The target is a MerR family DNA-binding transcriptional regulator from Actinomycetes, possibly just one domain of the full protein. Its binding site is formed by helices and neighboring loops, where aromatic and aliphatic side chains lie among polar and charged ones. The binder is a 63-residue minibinder with two helices.

Target sequence: MLTIGQVGACLGVTVRAIRHYHQRGLLAEPERDASGYRRYGADAIVALVRIKTLSDAGVPLARIEELMGASPEGFATAVADIDSDLKEQIRDLHRRRRRIAELAAGEALFLPSEVVVLLDRLREVGLSPQTVRTERDTWILLVAQYPDQVAQWARQKQALFEDPAFQRLYLTADQAAGWDRDDPRLEGLADEVNAFGGLRTPDSEGAEPVLAIDGLVAVTLMAAQTGRPVPAWERLIELCRIRANGAATPSCS

Starting binder sequence: SKKKKIKAQFFFLMSFMRALFYMFYKDYKKNGKLTPETEEEMKEFFSIFKSLAKKVNEILKEE

Modelled complex:
């Protein structure tokens, strides 16, 4: 039988934390000795080890409260679920470390082979080095956000790029990067972009709200600071949004 | 053809992404913070992007 101070020293748990567990009902009130001091037996020590182990693993106190009230079988199942969640987090952290190491070794090692193939195809078709770099930087951003999706998306974009109408539009947009912002050809280009759906607002069905905006705002602004202006493309985006808004205000078809 | 149009819309939106982000940045830099109008446009972009990404992924599962 141990005093509260002895238990705290043995398990690396503060006396304040042990008292807090008693106050929360996580730890049963132990018997007291003849002097009125709490005395902790084997069952209390086991409970404290469980609470500490879960707390050290980052489990919220409210969830620990639920687990400590569970049957032995329910507790074992819940611990297995926590372990599974931790294994998934470890796999994600390993993926992040691998991506950083590939960046340090060079940009080509960072990108999936499907993206490298797409970029090579864009060069073969004759897109400007600037446009190929912009495409590459977009894919680097997408790999960071959608690591499990980008290989499949790159294959599909390459397949679409072999459509002569899409390829011609992409080549025209590349040439447009050097145009003046007020080049009259941008209006016709916007019409072609909108024929592919462009920046047109979907018919609103199935649109998903984005609620975790602050992190995305920070990443977006940081990514934009390393970009360069393309005034003709900025005008093209404005024209596509103006045409889409006009269609949305009247009954769009 | 409808599946092709959904894919085209998604990948063309990707192509505009960096230029659109730069337009958001210019507004932020000018005002020292994100204006409510620009914040709403940014939310709309990500909502559309996520919706199209989901539709494209569903098409790809069928193929």

All structures and binding effects described here are computed, and none has been tested by experiment. Each candidate edits the running best, which at first is the starting binder.

What happens with M23L and M42F? Binder Met23, in the first helix, rests against target Glu234 and Ile237, while Met42, in the second, meets target Val217.

Prediction: The modelled interaction gets much weaker. Leu23 keeps only Glu234, Phe42 lies against target Leu216 and Thr220 instead, and binder Phe16 loses target Leu199. The flexible methionines may fit these spaces better than branched or rigid replacements.

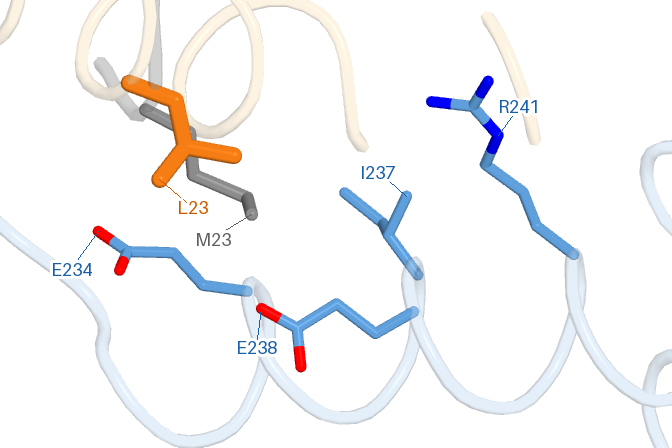
M23L near target Glu234 and Ile237, with the old side chain in gray, the new one in orange and target residues in blue. Dashes in these pictures mark polar contacts in a single prediction; the description keeps to bonds found in a majority of the models.

How does the binder respond to Q9F and L20V? In its first helix, Gln9 lies against target Gly197 and Leu20 against target Ile237.

Prediction: The interaction becomes much weaker, and the model finds no reliable pose. Phenylalanine cannot hydrogen-bond to the target loop as glutamine can, and valine shortens a hydrophobic side chain; either could be costly.

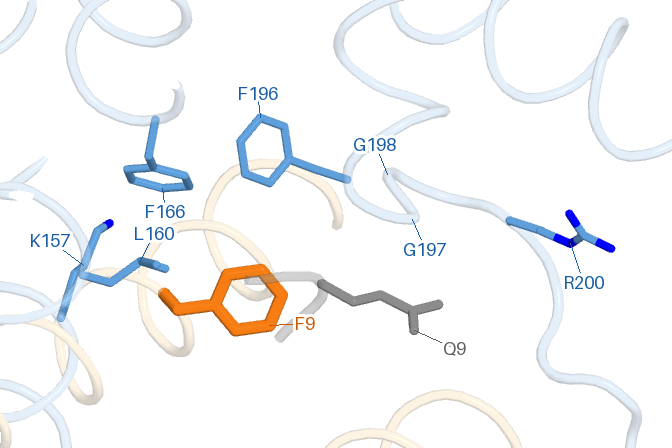
Q9F overlaid on the earlier pose, near target Phe196, Gly197 and Arg200.

What follows from F16L and Y22E? Binder Phe16 nestles among target Leu199, Trp233, Leu236 and Ile237, and binder Tyr22 covers the target loop from Gly227 to Pro229.

Prediction: A much weaker interaction results, with no dependable placement of the binder. Both edits remove an aromatic ring, probably giving up packing surface.

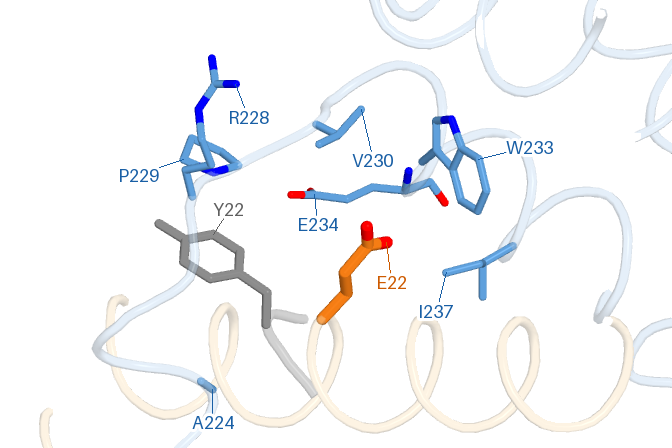
Y22E overlaid on the earlier pose, near target Arg228, Pro229 and Trp233.

What do A19E and K55H do? Binder Ala19 sits against target Trp233, and Lys55, in the second helix, only grazes target Glu205.

Prediction: The modelled interaction weakens. Glu19 keeps Trp233 and hydrogen-bonds to the backbone of target Val230, but comes close to target Glu234, where repulsion may outweigh that gain. His55 meets target Pro202, and binder Arg18 loses target Asp137.

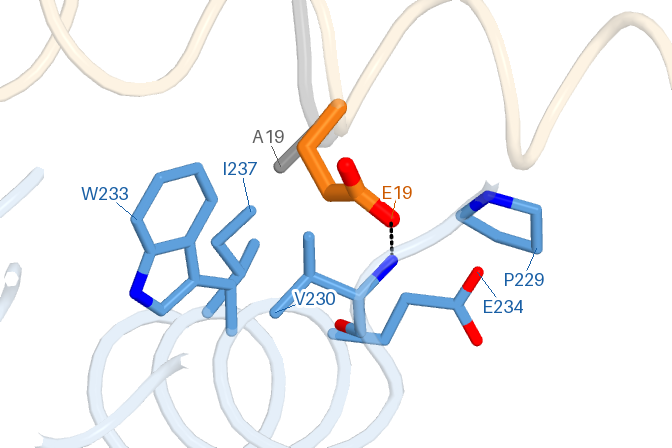
A19E beside target Val230, Trp233 and Glu234.

How do K43S and N57H fare? In the binder's second helix, Lys43 brushes target Val210 and Asn57 hydrogen-bonds to target Trp153.

Prediction: The pair gives a weaker interaction. Ser43 still only brushes Val210, while His57 makes no lasting target contact. Losing the Trp153 bond is a plausible cause, although binder Phe16 also leaves target Leu199.

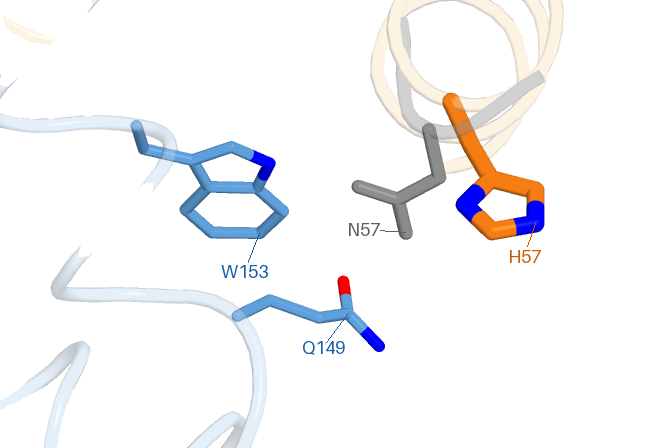
N57H near target Gln149 and Trp153.

What comes of S15G and R18P? In the first helix, binder Ser15 hydrogen-bonds to target Lys157 and Tyr170, and Arg18 lies along target Thr134, Asp137 and Thr138.

Prediction: The modelled interaction gets stronger, and this candidate becomes the running best. Gly15 makes only faint contacts, Pro18 keeps Thr134, and binder Leu52 gains target Pro202. The contacts do not explain the gain, especially as glycine and proline usually destabilize helices. Smaller residues may let the helix settle more comfortably.

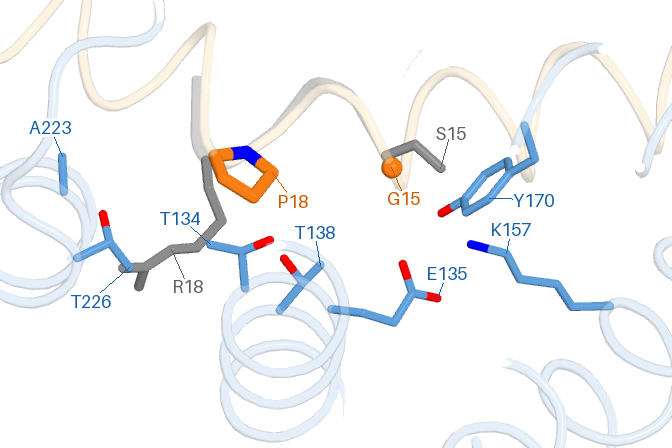
R18P and S15G near target Thr134, Thr138, Lys157 and Tyr170.

What is the effect of K43L and I48W? In the running best, binder Lys43 rests on target Val210 and Ile48 on target Thr201.

Prediction: The interaction is far weaker, and the binder's position becomes uncertain. Tryptophan may crowd the loop around Thr201, though replacing a charged lysine with leucine could also contribute.

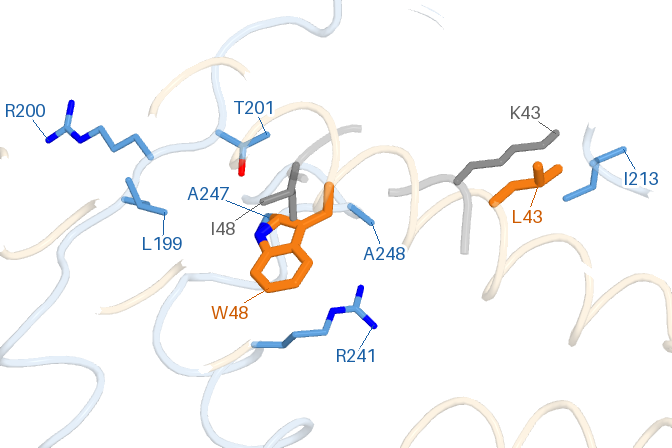
I48W and K43L, with target Arg200, Thr201 and Ile213.

Where do A19F and K50I lead? Binder Ala19 touches target Trp233, and Lys50, in the second helix, lies against target Glu208.

Prediction: The modelled interaction stays about the same, so the edits are not kept. Phe19 spreads over target Val230, Trp233, Glu234 and Ile237, but binder Phe16 loses Ile237, and Ile50 only skims target Tyr146 and Pro209. The ring seems to fit, with gains and losses perhaps cancelling.

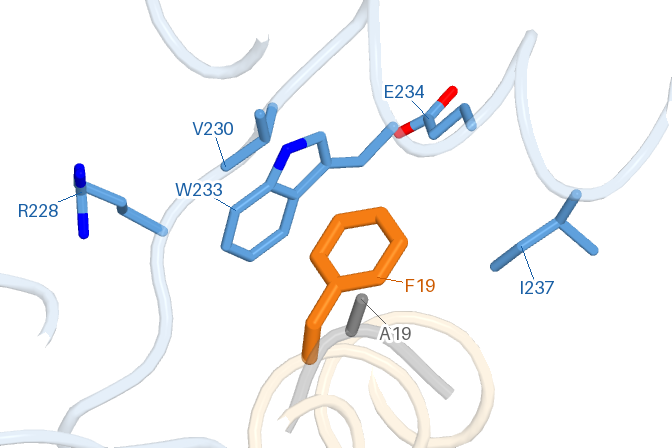
A19F among target Val230, Trp233, Glu234 and Ile237.

What about F11E and I48V? Binder Phe11 is surrounded by target Trp153, Gln156, Lys157 and Leu160, while binder Ile48 meets target Thr201.

Prediction: The interaction weakens sharply, leaving no trustworthy pose. Putting a charge in place of a well-packed ring is the likelier cause, but the valine's share is unknown.

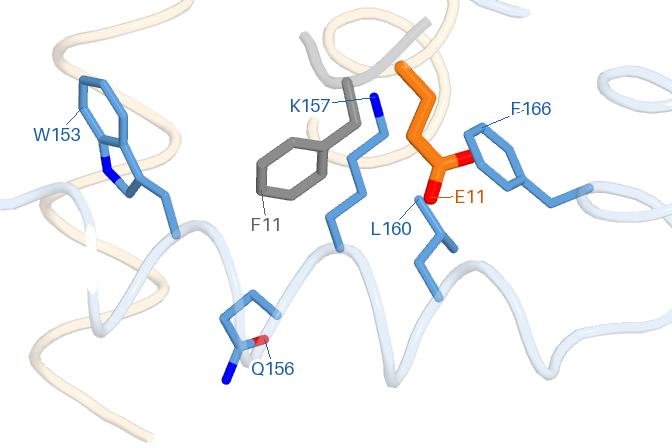
F11E overlaid on the earlier pose, near target Trp153, Lys157 and Leu160.

How do F24L and N57Q affect the complex? Binder Phe24, in the first helix, grazes target Arg241, and binder Asn57 both touches and hydrogen-bonds to target Trp153.

Prediction: The modelled interaction becomes much weaker. The pose shifts: Gln57 moves to target Gln149, Leu24 lightly touches target Leu216 and Thr220, and binder Phe49 loses target Tyr146. Like histidine, glutamine misses the Trp153 bond, suggesting that asparagine's length suits it.

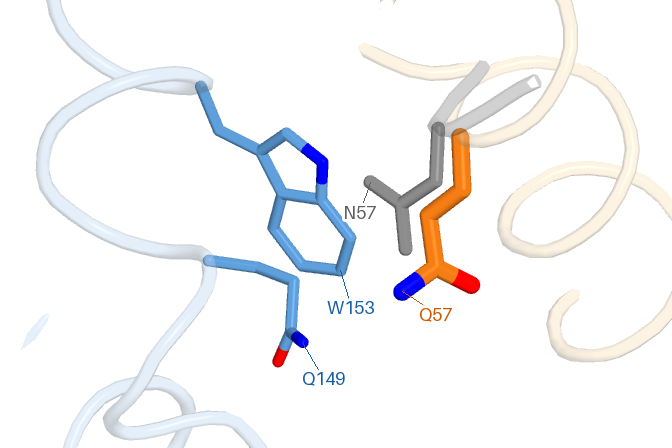
N57Q near target Gln149 and Trp153.

What happens when K43L is paired with E63Y? Binder Lys43 contacts target Val210, and Glu63, the binder's terminal residue, has only a glancing contact with target Gln156.

Prediction: This candidate interacts far more weakly, with no well-defined pose. Both candidates containing K43L share that outcome, which casts suspicion on the leucine without isolating its effect.

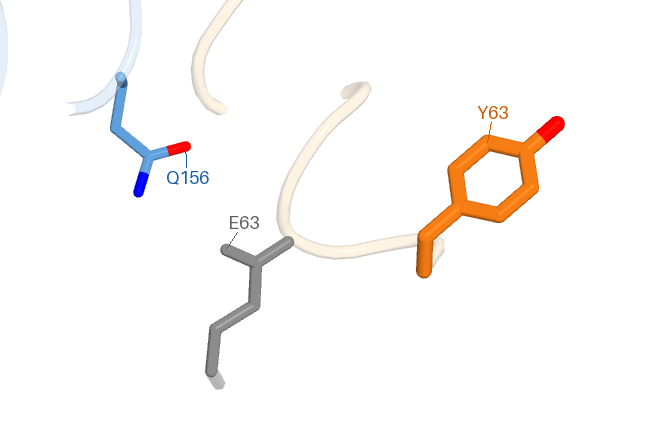
E63Y overlaid on the earlier pose, near target Gln156.

What do K7R and F12Y bring? In the first helix, binder Lys7 hydrogen-bonds to target Gln156, and Phe12 occupies a pocket of target Phe166, Leu169, Tyr170, Ala173 and Val193.

Prediction: The interaction gets much weaker, and no pose is convincing. This largely hydrophobic pocket may lack room or a partner for tyrosine's hydroxyl. Arginine keeps the charge at position 7 but changes its bonding geometry.

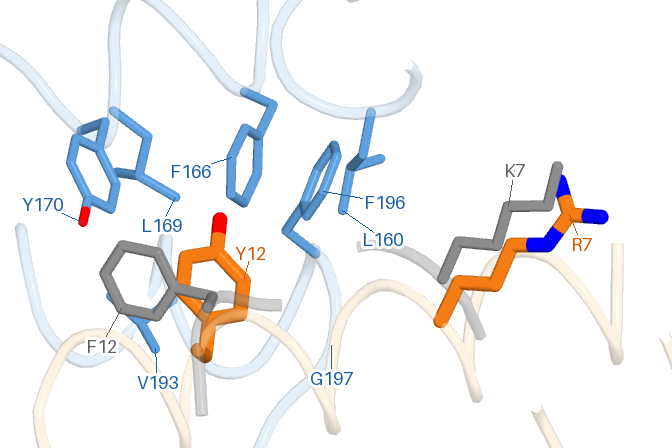
F12Y and K7R, with target Phe166, Leu169, Tyr170 and Val193.

How does the design take K7I and Q9L? Binder Lys7 bonds to target Gln156, while Gln9 touches target Phe196 and hydrogen-bonds to the backbone of target Gly197, Gly198 and Arg200.

Prediction: Here the modelled interaction is much weaker, and the binder cannot be placed reliably. Neither new side chain can form hydrogen bonds. As with Q9F, a nonpolar residue at position 9 may leave the loop's backbone unsatisfied.

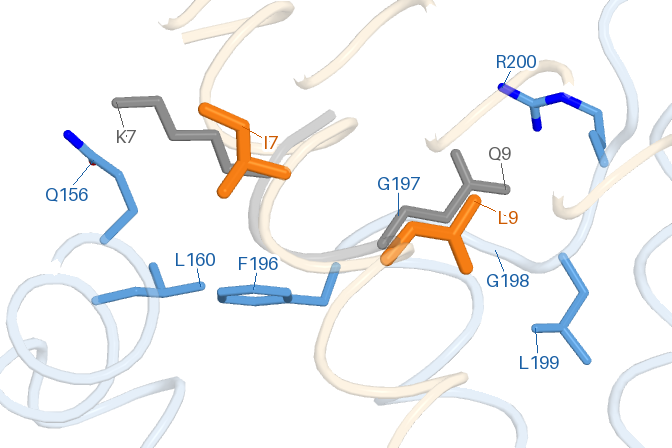
Q9L and K7I near target Gln156, Gly197, Gly198 and Arg200.

What changes with F21M and Y22L? Binder Phe21 lies on target Leu141, and its neighbor Tyr22 on target Gly227, Arg228 and Pro229.

Prediction: The result is a weaker interaction. Met21 meets target Val219 instead, and Leu22 retains only Pro229. Binder Lys55 gains a salt bridge to target Glu205, but that apparently does not make up for the broad surfaces of the lost rings.

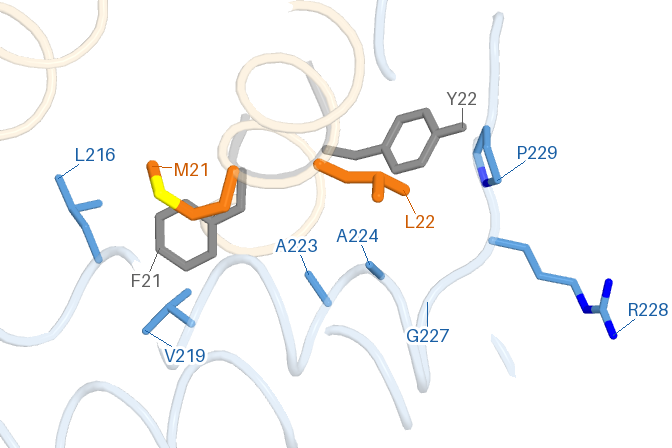
Y22L and F21M near target Val219, Gly227, Arg228 and Pro229.

What results from L20Y and I48T? Binder Leu20 rests against target Ile237, and binder Ile48 against target Thr201.

Prediction: The modelled interaction strengthens, making this the running best. Tyr20 keeps Ile237, while Thr48 touches target Arg200 and Thr201 and hydrogen-bonds to target Ser204. Salt bridges also form from binder Glu44 to Arg200 and from binder Lys55 to target Asp203, though contacts with target Pro202 are lost. Threonine's hydroxyl, absent from the similarly sized valine, may suit this polar loop, but Tyr20 could share the credit.

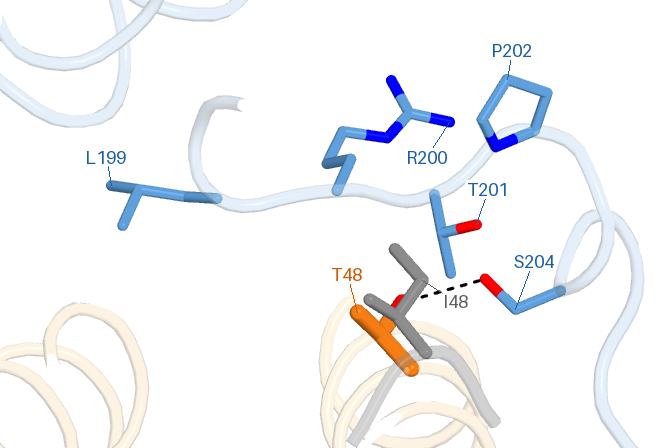
I48T beside target Arg200, Thr201 and Ser204.

How do Y20I and Y25I play out? In the first helix, binder Tyr20 contacts target Ile237 and Tyr25 contacts target Ala224.

Prediction: The interaction turns much weaker. Ile20 keeps Ile237 and Ile25 adds target Thr220 and Leu221, while binder Phe21 loses target Leu141. The contacts alone hardly explain so large a drop. Isoleucine, like the valine tried at position 20, branches near the backbone and may fit this helix poorly.

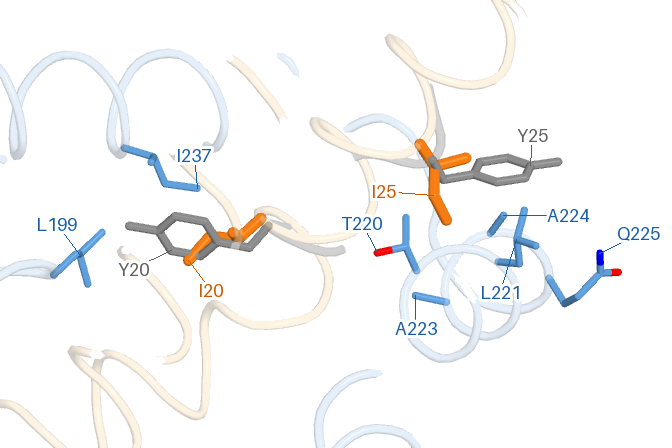
Y25I and Y20I near target Thr220, Leu221, Ala224 and Ile237.

What is the outcome of G15T and L34W? Binder Gly15 lightly touches target Glu135, Lys157, Tyr170 and Trp233, and Leu34, in the loop between the binder's helices, grazes target Val217.

Prediction: The modelled interaction is essentially unchanged, and the running best stands. Thr15 hydrogen-bonds to Lys157 and rests on Tyr170, and Trp34 reaches target Leu216. Binder Phe11 and Phe12 lose some contacts, which may offset the additions.

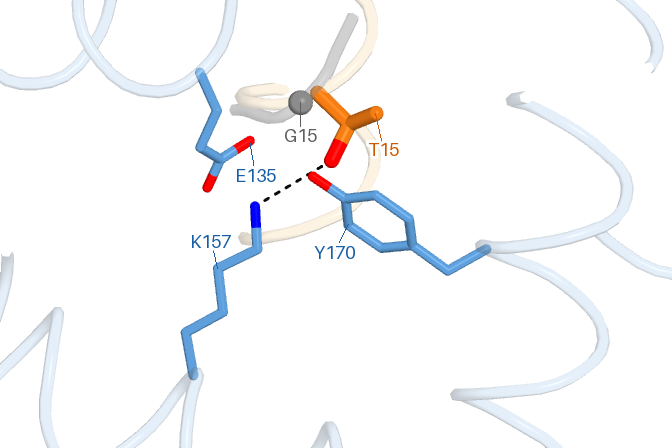
G15T near target Glu135, Lys157 and Tyr170.

What do A8I and G15P do together? In the first helix, binder Ala8 sits against target Phe166 and Phe196, while Gly15 lies loosely beside target Lys157 and Tyr170.

Prediction: They weaken the modelled interaction. Ile8 adds target Leu160 and Pro15 presses on Tyr170, but binder Lys4 loses its packing against Leu160 and target Asp163. Isoleucine may displace Lys4, or another proline so near Pro18 may strain the helix.

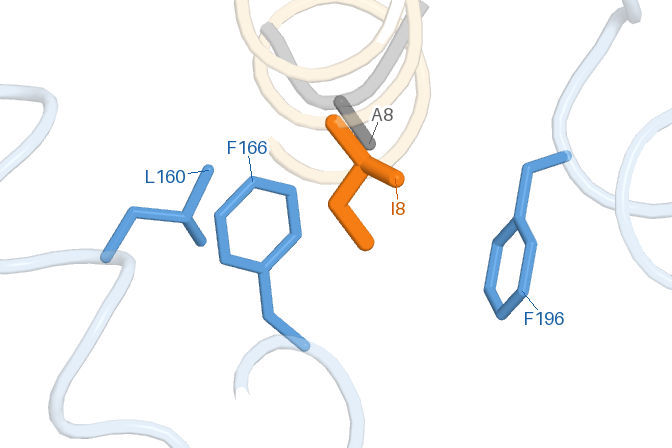
A8I among target Leu160, Phe166 and Phe196.

The best design overall carries S15G, R18P, L20Y and I48T. Its modelled interaction is much stronger than that of the starting binder, and its interface is predicted with confidence.

Final binder sequence: SKKKKIKAQFFFLMGFMPAYFYMFYKDYKKNGKLTPETEEEMKEFFSTFKSLAKKVNEILKEE

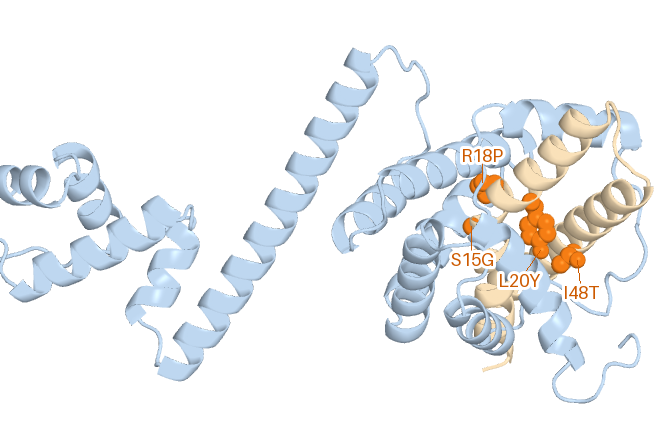
The whole final complex, with the target in pale blue, the binder in pale orange and side chains that differ from the start as orange spheres.

For this target, the predictions favor an aromatic face on the binder's first helix. Binder Phe11 lies by target Trp153 and Leu160, Phe12 by Phe166 and Leu169, Phe16 by Leu236 and Ile237, Tyr20 by Ile237, Phe21 by Leu141, and Tyr22 over the loop ending at Pro229. Small residues suit binder positions 8 and 15, proline is accommodated at 18, and position 19 appears to accept alanine or phenylalanine.

Around this core, the predictions favor polar side chains of suitable reach. Binder Lys7 bonds to target Gln156, Gln9 to the backbone around Gly197, Thr48 to Ser204 and Asn57 to Trp153, while binder Glu44 and Lys55 pair with target Arg200 and Asp203.

They disfavor replacing the core rings, making binder positions 7, 9 or 43 hydrophobic, putting valine or isoleucine at 20, and placing an acid at 19 beside target Glu234. Because every candidate changes two residues, these preferences are inferences about individual positions.